Target, a bacterial thioredoxin family protein: MPEDPAGQTQIKVLGPGCPECDRLERDLMAVMSELNLPADLEHVRDVKEIACYGVMGSPALVINGKVVAVGRVPSKSQLKEWLKTVSKK

Starting antibody Fv: VH: QVQLQQSGPRLVRPSQTLSLTCAISGDSDPSKIYFWSWIRQSPSRGLEWLGRTVLEIFRYNDYAVSVKSRITVNPDTSRNQFTLQLNSVTPEDTALYYCARHDVFTPGYPLDYWGQGTLVTVSS VL: QSALTQPASVSGSPGQSITISCTGTSSDVLSDSSVSWYQQHPDKAPKVLLYDDSKRASGVSSRFSGSKSGNTASLTISGLQAEDQADYHCSSYGRYTAYVFGGGTKLTVL

Here is the predicted structure of the unmutated complex.
């Protein structure tokens, strides 16, 4: 029987590969390490898979299925605030 | 110094799963986060990056598009190792497989330590 | 099929300098990326020589130098020695993969 995930935060970075995609990924990992947050982070590179999100820019950030940023790298402070907020039940 | 020691079967039949393990020993800088990658090499394709993970409280994966439907890279933080699983193999997956490390915070993600390599043959 | 093109082979005599090129298959593929270079002796794993276009890895001789101009990166080996005979691979961030390697260059020291 399928079950919902254990409530762990699911994060996706959408982008085929670029310096800004890499920076977003690094900043997310730094923030998750600082917060001691056992989130799941995936880098989605396949352009067909990215297209399913309907985004018009790269990188894009998806947190728990919701697109929260497109075409820019949010500040570390913003990333921290978003991750603190969504990790609460 | 860091050492990467590979293990796993060297002969796999078509349609089965290729599985390799990379065990990590030695001193890594505890203030850094590292990527742990699998790379393969064949005469026809040269060096080919397959995917990577981290050994951290959070989970991370990033897979080459060409293999994403068949690949899993699993971290095992308690044993300080990570594994490659590549499903539904064909003879085109015959290659010399390497594990390697990247420093997440160094531009270009140079692969500074490599395992010894494992030649995996996919054949009937 | 690689996004990075290298000559298949180059050769030189001891004491000479040689240069191995690595060119993106589309213009400006390398202009906003970081290039690394690897040396691989027969039956050995690759070993990083240069990263971030021109920085030498620890323990690498100053005979190895790198540069990048536009869409072409170059590895130069000066004072060529017999032990420099090996395969050389460039890598960078590709548009659709994390790591794109060139096809490799076999250096023969005559």
């Amino acid at each position: 029987m399928p079950e919902d995930p254990a409530g762990q935060t699911q994060i996706k970075v959408l982008g085929p590969g670029c310096p800004e995609c890499d920076r977003l990924e690094r900043d997310l990992m730094a923030v998750m390490s600082e917060l001691n947050l056992p989130a799941d982070l995936e880098h989605v590179r396949d352009v067909k898979e990215i297209a399913c999100y309907g985004v018009m820019g790269s990188p894009a950030l998806v947190i728990n299925g919701k697109v929260v940023a497109v075409g820019r790298v949010p500040s570390k402070s913003q990333l921290k605030e978003w991750l603190k907020t969504v990790s609460k039940k | 110094q860091v050492q990467l020691q590979q293990s796993g079967p060297r002969l796999v039949r078509p349609s089965q799963t290729l599985s390799l393990t990379c065990a990590i020993s030695g001193d890594s800088d505890p203030s850094k986060i590292y990527f742990w990658s699998w790379i393969r090499q064949s005469p026809s394709r040269g060096l080919e990056w397959l995917g990577r993970t981290v050994l951290e409280i959070f989970r991370y994966n990033d897979y080459a598009v060409s293999v994403k439907s068949r690949i899993t890279v699993n971290p095992d933080t308690s044993r300080n190792q990570f594994t490659l699983q590549l499903n539904s193999v064909t003879p085109e997956d015959t290659a010399l497989y390497y594990c390697a490390r990247h420093d997440v915070f160094t531009p270009g993600y140079p692969l500074d330590y490599w395992g010894q390599g494992t030649l995996v043959t996919v054949s009937s | 099929q690689s996004a990075l093109t290298q000559p298949a082979s180059v050769s030189g005599s001891p004491g000479q300098s040689i240069t191995i090129s690595c060119t993106g298959t589309s213009s400006d593929v390398l202009s906003d990326s970081s290039v690394s270079w690897y040396q691989q002796h027969p039956d050995k794993a690759p070993k990083v020589l240069l990263y971030d276009d021109s920085k030498r890895a620890s323990g690498v001789s100053s005979r190895f130098s790198g540069s990048k101009s536009g869409n072409t990166a170059s590895l130069t080996i000066s004072g060529l020695q017999a032990e420099d005979q090996a395969d050389y691979h460039c890598s960078s961030y590709g548009r659709y993969t994390a790591y794109v390697f060139g096809g490799g260059t076999k250096l023969t020291v005559l």

The site spanned the target helix from D22 to S33, the following loop, and the strand from D40 to V44 with the residues just beyond it. CDR-H2 paired its backbone with that strand and laid H:F58 and H:Y60 against the helix, which CDR-H1, CDR-H3 and CDR-L3 also reached. Binder residues carry H: or L: for the heavy or light chain, target residues have no prefix, and numbering is sequential along each chain. Every structure, gain, loss and tie here was computed rather than measured.

The predicted affinity with H:V54S and L:T97S trailed that of the start, which remained the reference, the best design so far. H:S54 gave up valine's light contact with M29, L:S97 still grazed R45 but not P16, and H:N61 lost its backbone hydrogen bonds to L41 and H43. A small polar residue may have been a poor neighbour for methionine, though neither replacement was tested alone.

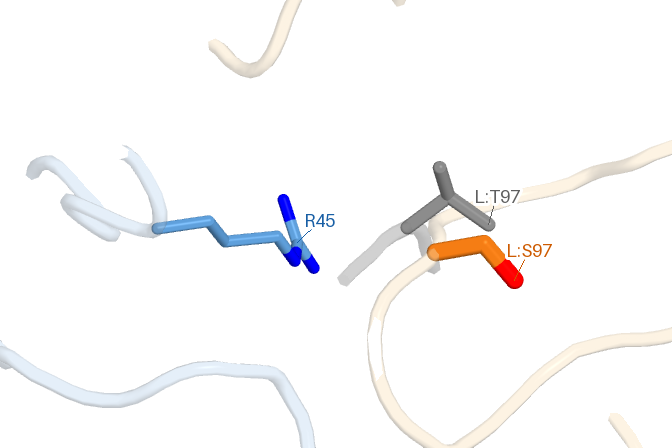
L:T97S beside R45, with the old side chain gray, the new one orange and target residues blue. Dashes in these pictures mark polar contacts in a single prediction; the discussion ignores those that don't recur across predictions.

With H:F58S and L:T97D present, the modelled hold on the target loosened greatly. H:F58 had nestled among M29, M32, S33 and P38, whereas L:T97 had only skimmed P16 and R45. The variant could not be placed reliably, so loss of the aromatic ring was a plausible but unproven cause.

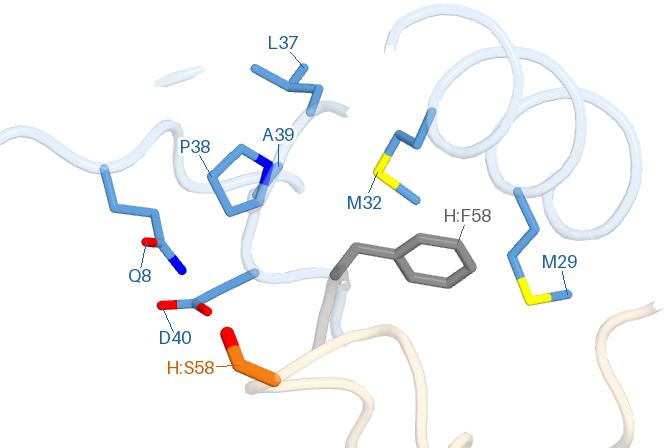
H:F58S overlaid on the reference pose, near M29, M32 and P38.

In silico, H:F35L with L:D32Y raised affinity, and this variant became the reference. H:L35 kept the M29 contact, and L:Y32 brushed P19 where aspartate had made no lasting contact. H:I33 reached S33 and H:Y109 hydrogen-bonded to E25, but the H:R52 salt bridge to E25 and the H:N61 backbone bonds disappeared. This mixed exchange did not clearly explain the gain.

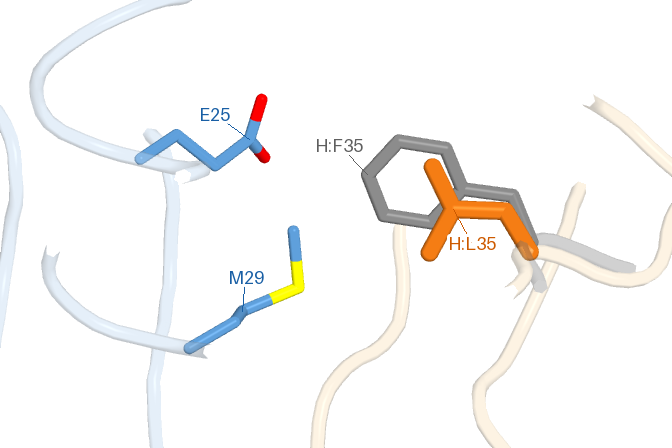
H:F35L beside E25 and M29.

The computed outcome of H:I57V with L:Y93R was improved engagement, and both were carried forward. In CDR-L3, tyrosine had rested only against D22; arginine formed a salt bridge with it and lay along G17, C18 and P19. H:V57 kept N36 but released P38, and H:R52 regained E25. Wider coverage of the target loop probably helped, although the replacements were not separated.

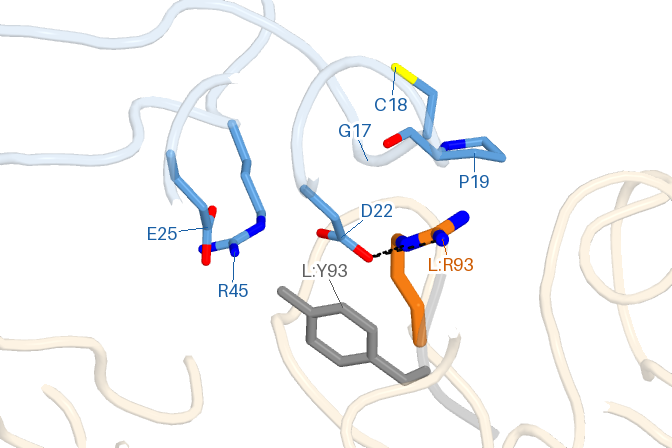
L:Y93R among G17, C18, P19 and D22.

Variant H:V57W, H:Y109K, L:G94F: likely looser than the reference. Tryptophan spread over M32, S33 and N36 to P38, while H:K109 lost tyrosine's hydrogen bonds to D22 and E25. L:F94 made only glancing contacts, and H:Y60 drew away from E42 and H43. The added bulk may have disturbed the fit, but no single replacement could be blamed.

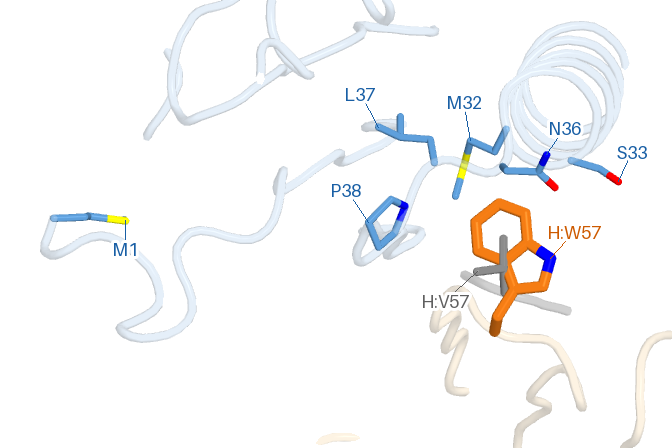
H:V57W near M32, S33, N36, L37 and P38.

With H:F105W and L:A98D in place, the binder was predicted to underperform the reference. Tryptophan added A30 to the existing R26 contact, and L:D98 formed a salt bridge with R45, which alanine had scarcely reached. Elsewhere, H:Y60 left M29 and H:R52 lost its bridge to E25. The new contacts looked favorable in themselves and did not account for the decline.

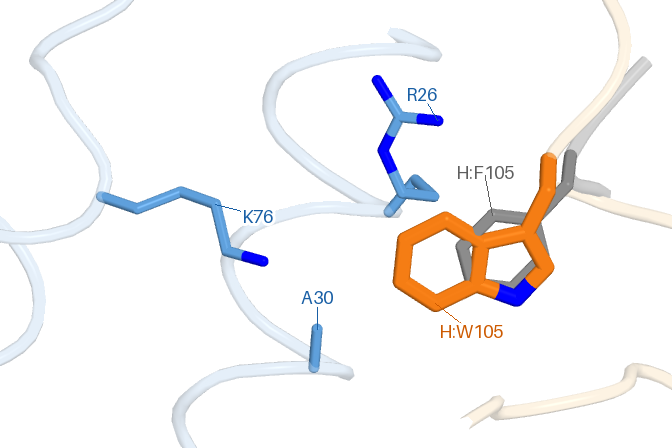
H:F105W near R26, A30 and K76.

The expected affinity with H:V57I and H:Y109R roughly equalled that of the reference, so neither was kept. Isoleucine recovered P38. Arginine preserved the hydrogen bond to the D22 backbone and formed salt bridges with D22 and E25. Its charge suited this acidic face of the helix, yet the pair brought no net gain.

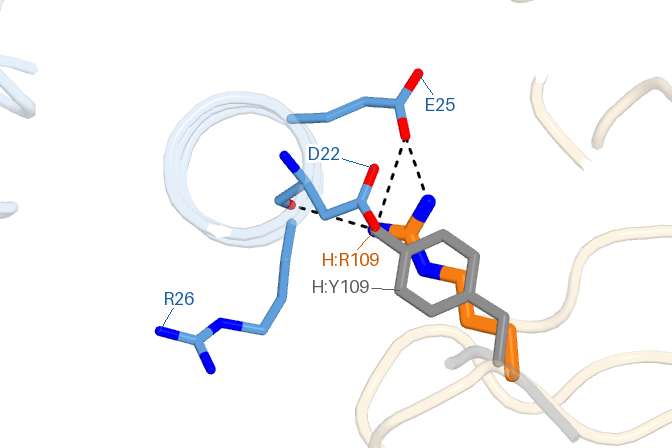
H:Y109R beside D22, E25 and R26.

Given H:H102S, H:Y109R and L:Y32D together, the predicted hold tightened, making this the new reference. H:R109 again bridged D22 and E25, and the restored L:D32 sat more closely against P19. Neither residue at H:102 had a persistent target contact. Since the same bridges had just accompanied a tie, the other replacements may have contributed, H:S102 perhaps by altering the shape of CDR-H3.

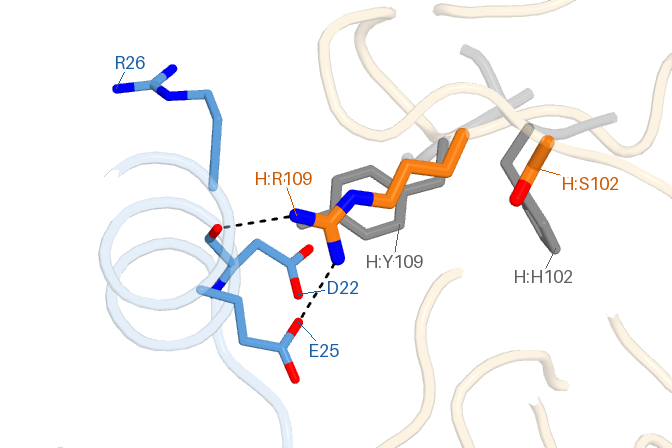
H:Y109R and H:H102S, shown with D22, E25 and R26.

In silico, H:N61H with L:R93I left affinity about unchanged, and the reference stood. Histidine retained the backbone bonds to L41 and H43 and added a hydrogen bond to E42. Isoleucine lost G17 and the D22 salt bridge but still covered C18 and P19. Either that nonpolar contact sufficed or the histidine offset a loss.

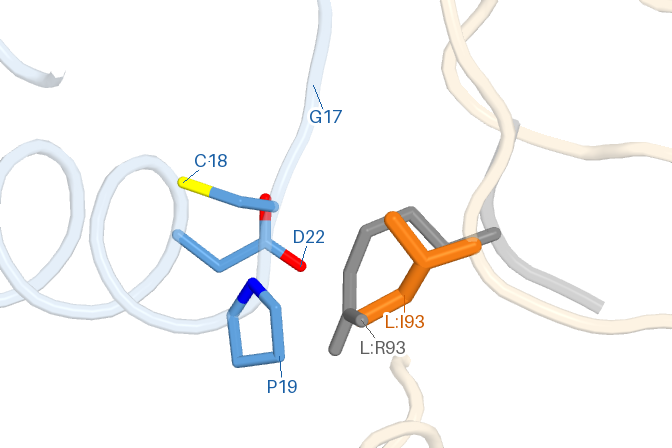
L:R93I among G17, C18, P19 and D22.

The modelled outcome of H:V57G with L:T97S was essentially no change in engagement. Glycine traded valine's contacts with N36 and P38 for faint ones with L37 and P38, while L:S97 kept the backbone hydrogen bond to R45. Neither original side chain seemed essential, which pointed tentatively to H:V54S as the cause of the first variant's decline.

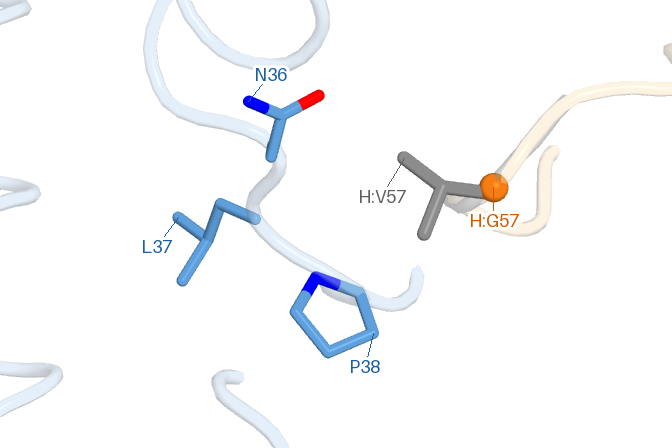
H:V57G beside N36, L37 and P38.

Variant H:V54I, H:Y60G, L:R93V: likely far looser than the reference. No dependable bound structure emerged. In the reference, H:V54 had met M29, L:R93 had lain along G17 to P19 and bridged D22, and H:Y60 had hydrogen-bonded to E25 while resting on M29 and L41. Removing that ring from between helix and strand was the most drastic change and the likeliest cause, though it was not isolated.

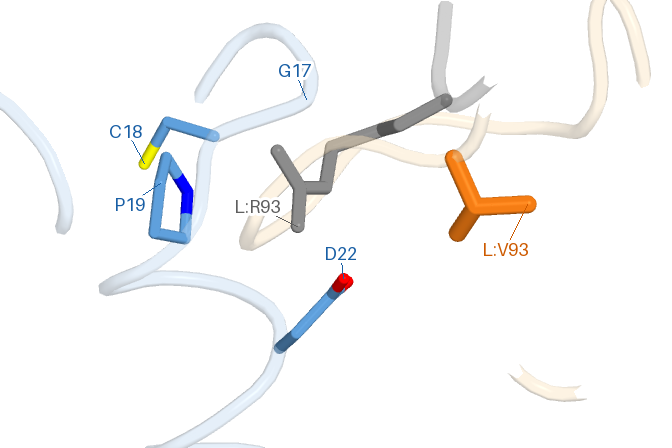
L:R93V overlaid on the reference pose, near G17, C18, P19 and D22.

With H:V57I and L:R93Y in place, the modelled binder fell short of the reference. H:I57 exchanged P38 for L37. Tyrosine contacted only D22, and both L:93 and H:R109 lost their salt bridges to it. Because isoleucine had been tolerated at L:93, withdrawal from C18 and P19 seemed a better explanation than charge alone.

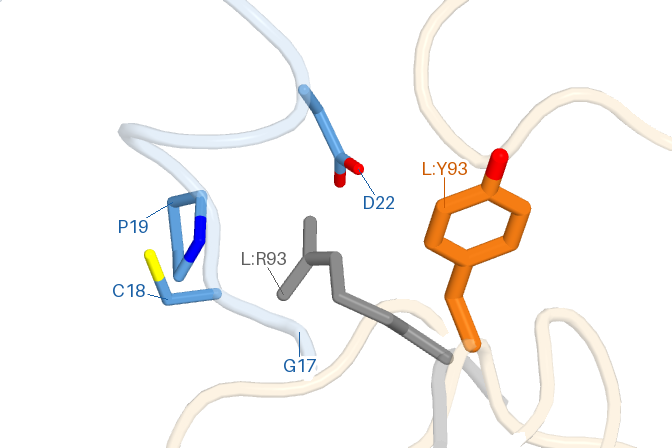
L:R93Y among G17, C18, P19 and D22.

The computed affinity with H:R59L, H:F105S and L:D32K was about level with the reference. Leucine preserved the D40 contact and the bonds to A39 and L41, which run between backbones and need no arginine. H:S105 left A30 and only grazed R26, and L:K32 eased away from P19, suggesting that those contacts were secondary.

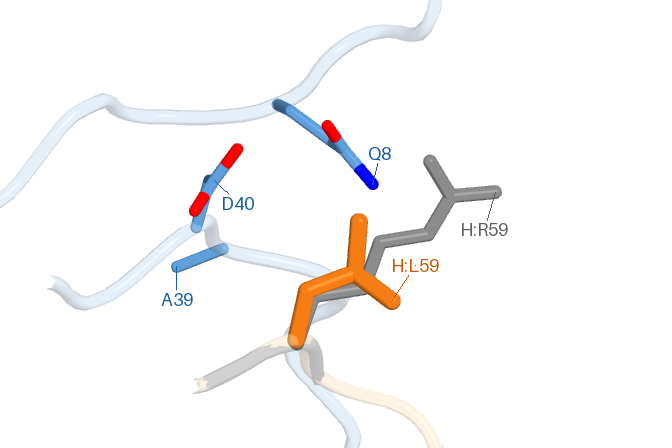
H:R59L near Q8, A39 and D40.

With H:V57I and H:R109G present, the predicted hold stayed about the same. Isoleucine kept N36 and P38. Glycine surrendered arginine's interactions with D22 and E25, and H:R52 also lost its bridge to E25. The contacts did not explain the tie, though salt bridges often yield little once the cost of shedding water is paid.

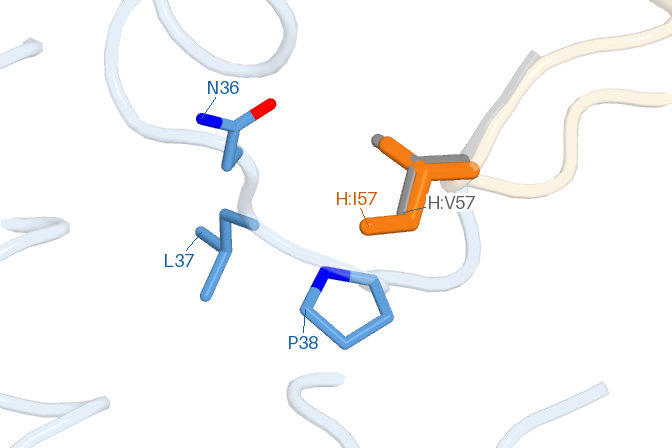
H:V57I beside N36, L37 and P38.

In silico, L:R95F with L:Y96W did not appreciably alter affinity. L:F95 still leaned on P16 and bonded through its backbone to G17 and R45, while L:W96 covered P16 and V47 as tyrosine had. The path of this stretch of CDR-L3 appeared to matter more than its side chains.

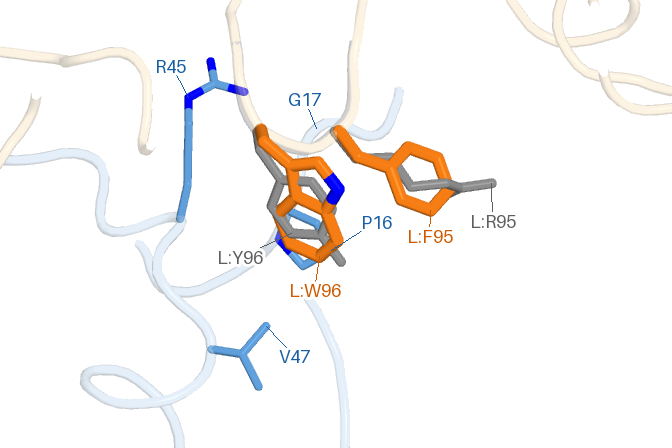
L:R95F and L:Y96W near P16, G17, R45 and V47.

The expected outcome of H:V104L with L:Y96D was no real change in engagement. Leucine maintained valine's contacts with R26 and M29, although H:V54 slipped off M29. Aspartate abandoned P16 and V47 and only skimmed R45, so a ring at L:96 seemed dispensable in this pairing.

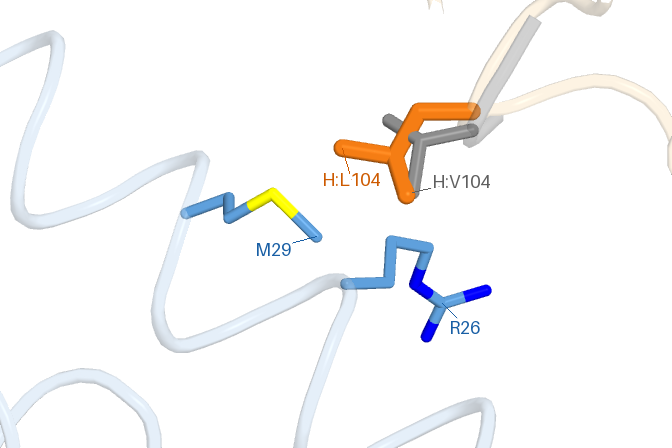
H:V104L beside R26 and M29.

Variant H:V57I, H:N61K: likely on par with the reference. Isoleucine held N36 but not P38. Lysine lay against E42 without forming a salt bridge and kept the backbone bonds to L41 and H43, again consistent with strand pairing that tolerates different side chains.

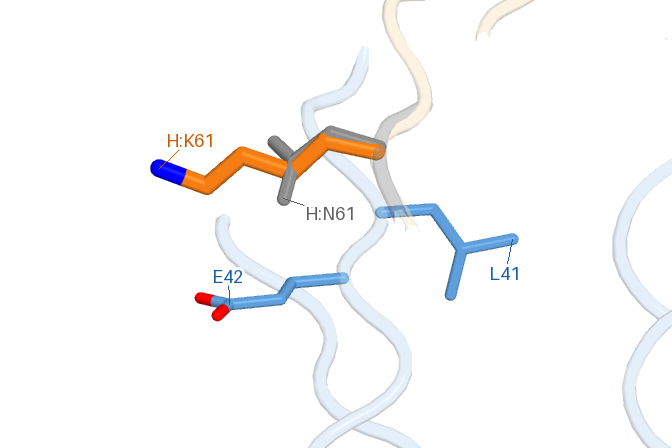
H:N61K beside L41 and E42.

The best design overall carried H:F35L, H:I57V, H:H102S, H:Y109R and L:Y93R, with L:32 back at its original aspartate. It was predicted to bind far better than the start, through a confidently modelled interface.

Final Fv: VH: QVQLQQSGPRLVRPSQTLSLTCAISGDSDPSKIYLWSWIRQSPSRGLEWLGRTVLEVFRYNDYAVSVKSRITVNPDTSRNQFTLQLNSVTPEDTALYYCARSDVFTPGRPLDYWGQGTLVTVSS VL: QSALTQPASVSGSPGQSITISCTGTSSDVLSDSSVSWYQQHPDKAPKVLLYDDSKRASGVSSRFSGSKSGNTASLTISGLQAEDQADYHCSSRGRYTAYVFGGGTKLTVL

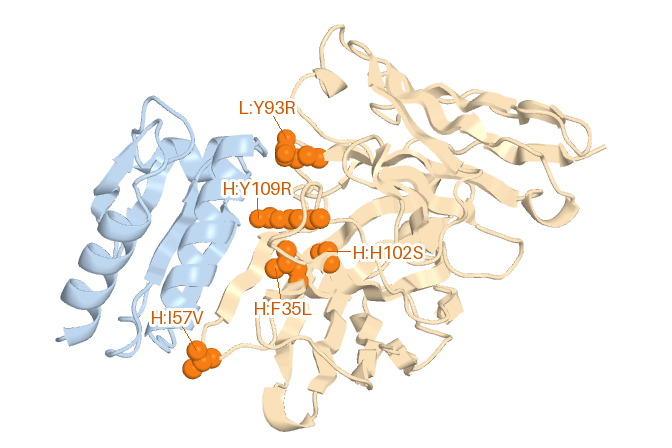
The final complex, with the target pale blue, the binder pale orange and side chains that differ from the start as orange spheres.

Taken together, the predictions favored a binder anchored by CDR-H2, with aromatic side chains at H:58 and H:60 covering the nonpolar surface around M29, M32, P38 and L41. Both large losses included removal of one of these rings, always alongside other replacements. Nonpolar residues at H:35, H:54 and H:104 helped surround M29. H:59 and H:61 paired with the target strand through their backbones and accepted other side chains, as did L:95 and L:97 in their backbone bonds to R45.

At L:93, the predictions favored a side chain reaching C18 and P19, with arginine also pairing with D22, isoleucine tolerated and tyrosine less suitable. Arginine at H:109, adopted together with serine at H:102, complemented D22 and E25 but did not appear essential, and H:57 accepted glycine, valine or isoleucine. The changes to avoid were stripping the CDR-H2 rings and, less certainly, placing serine at H:54 or adding bulk around the rim, where variants with tryptophan at H:57 or H:105 touched more of the target yet were predicted to bind less well.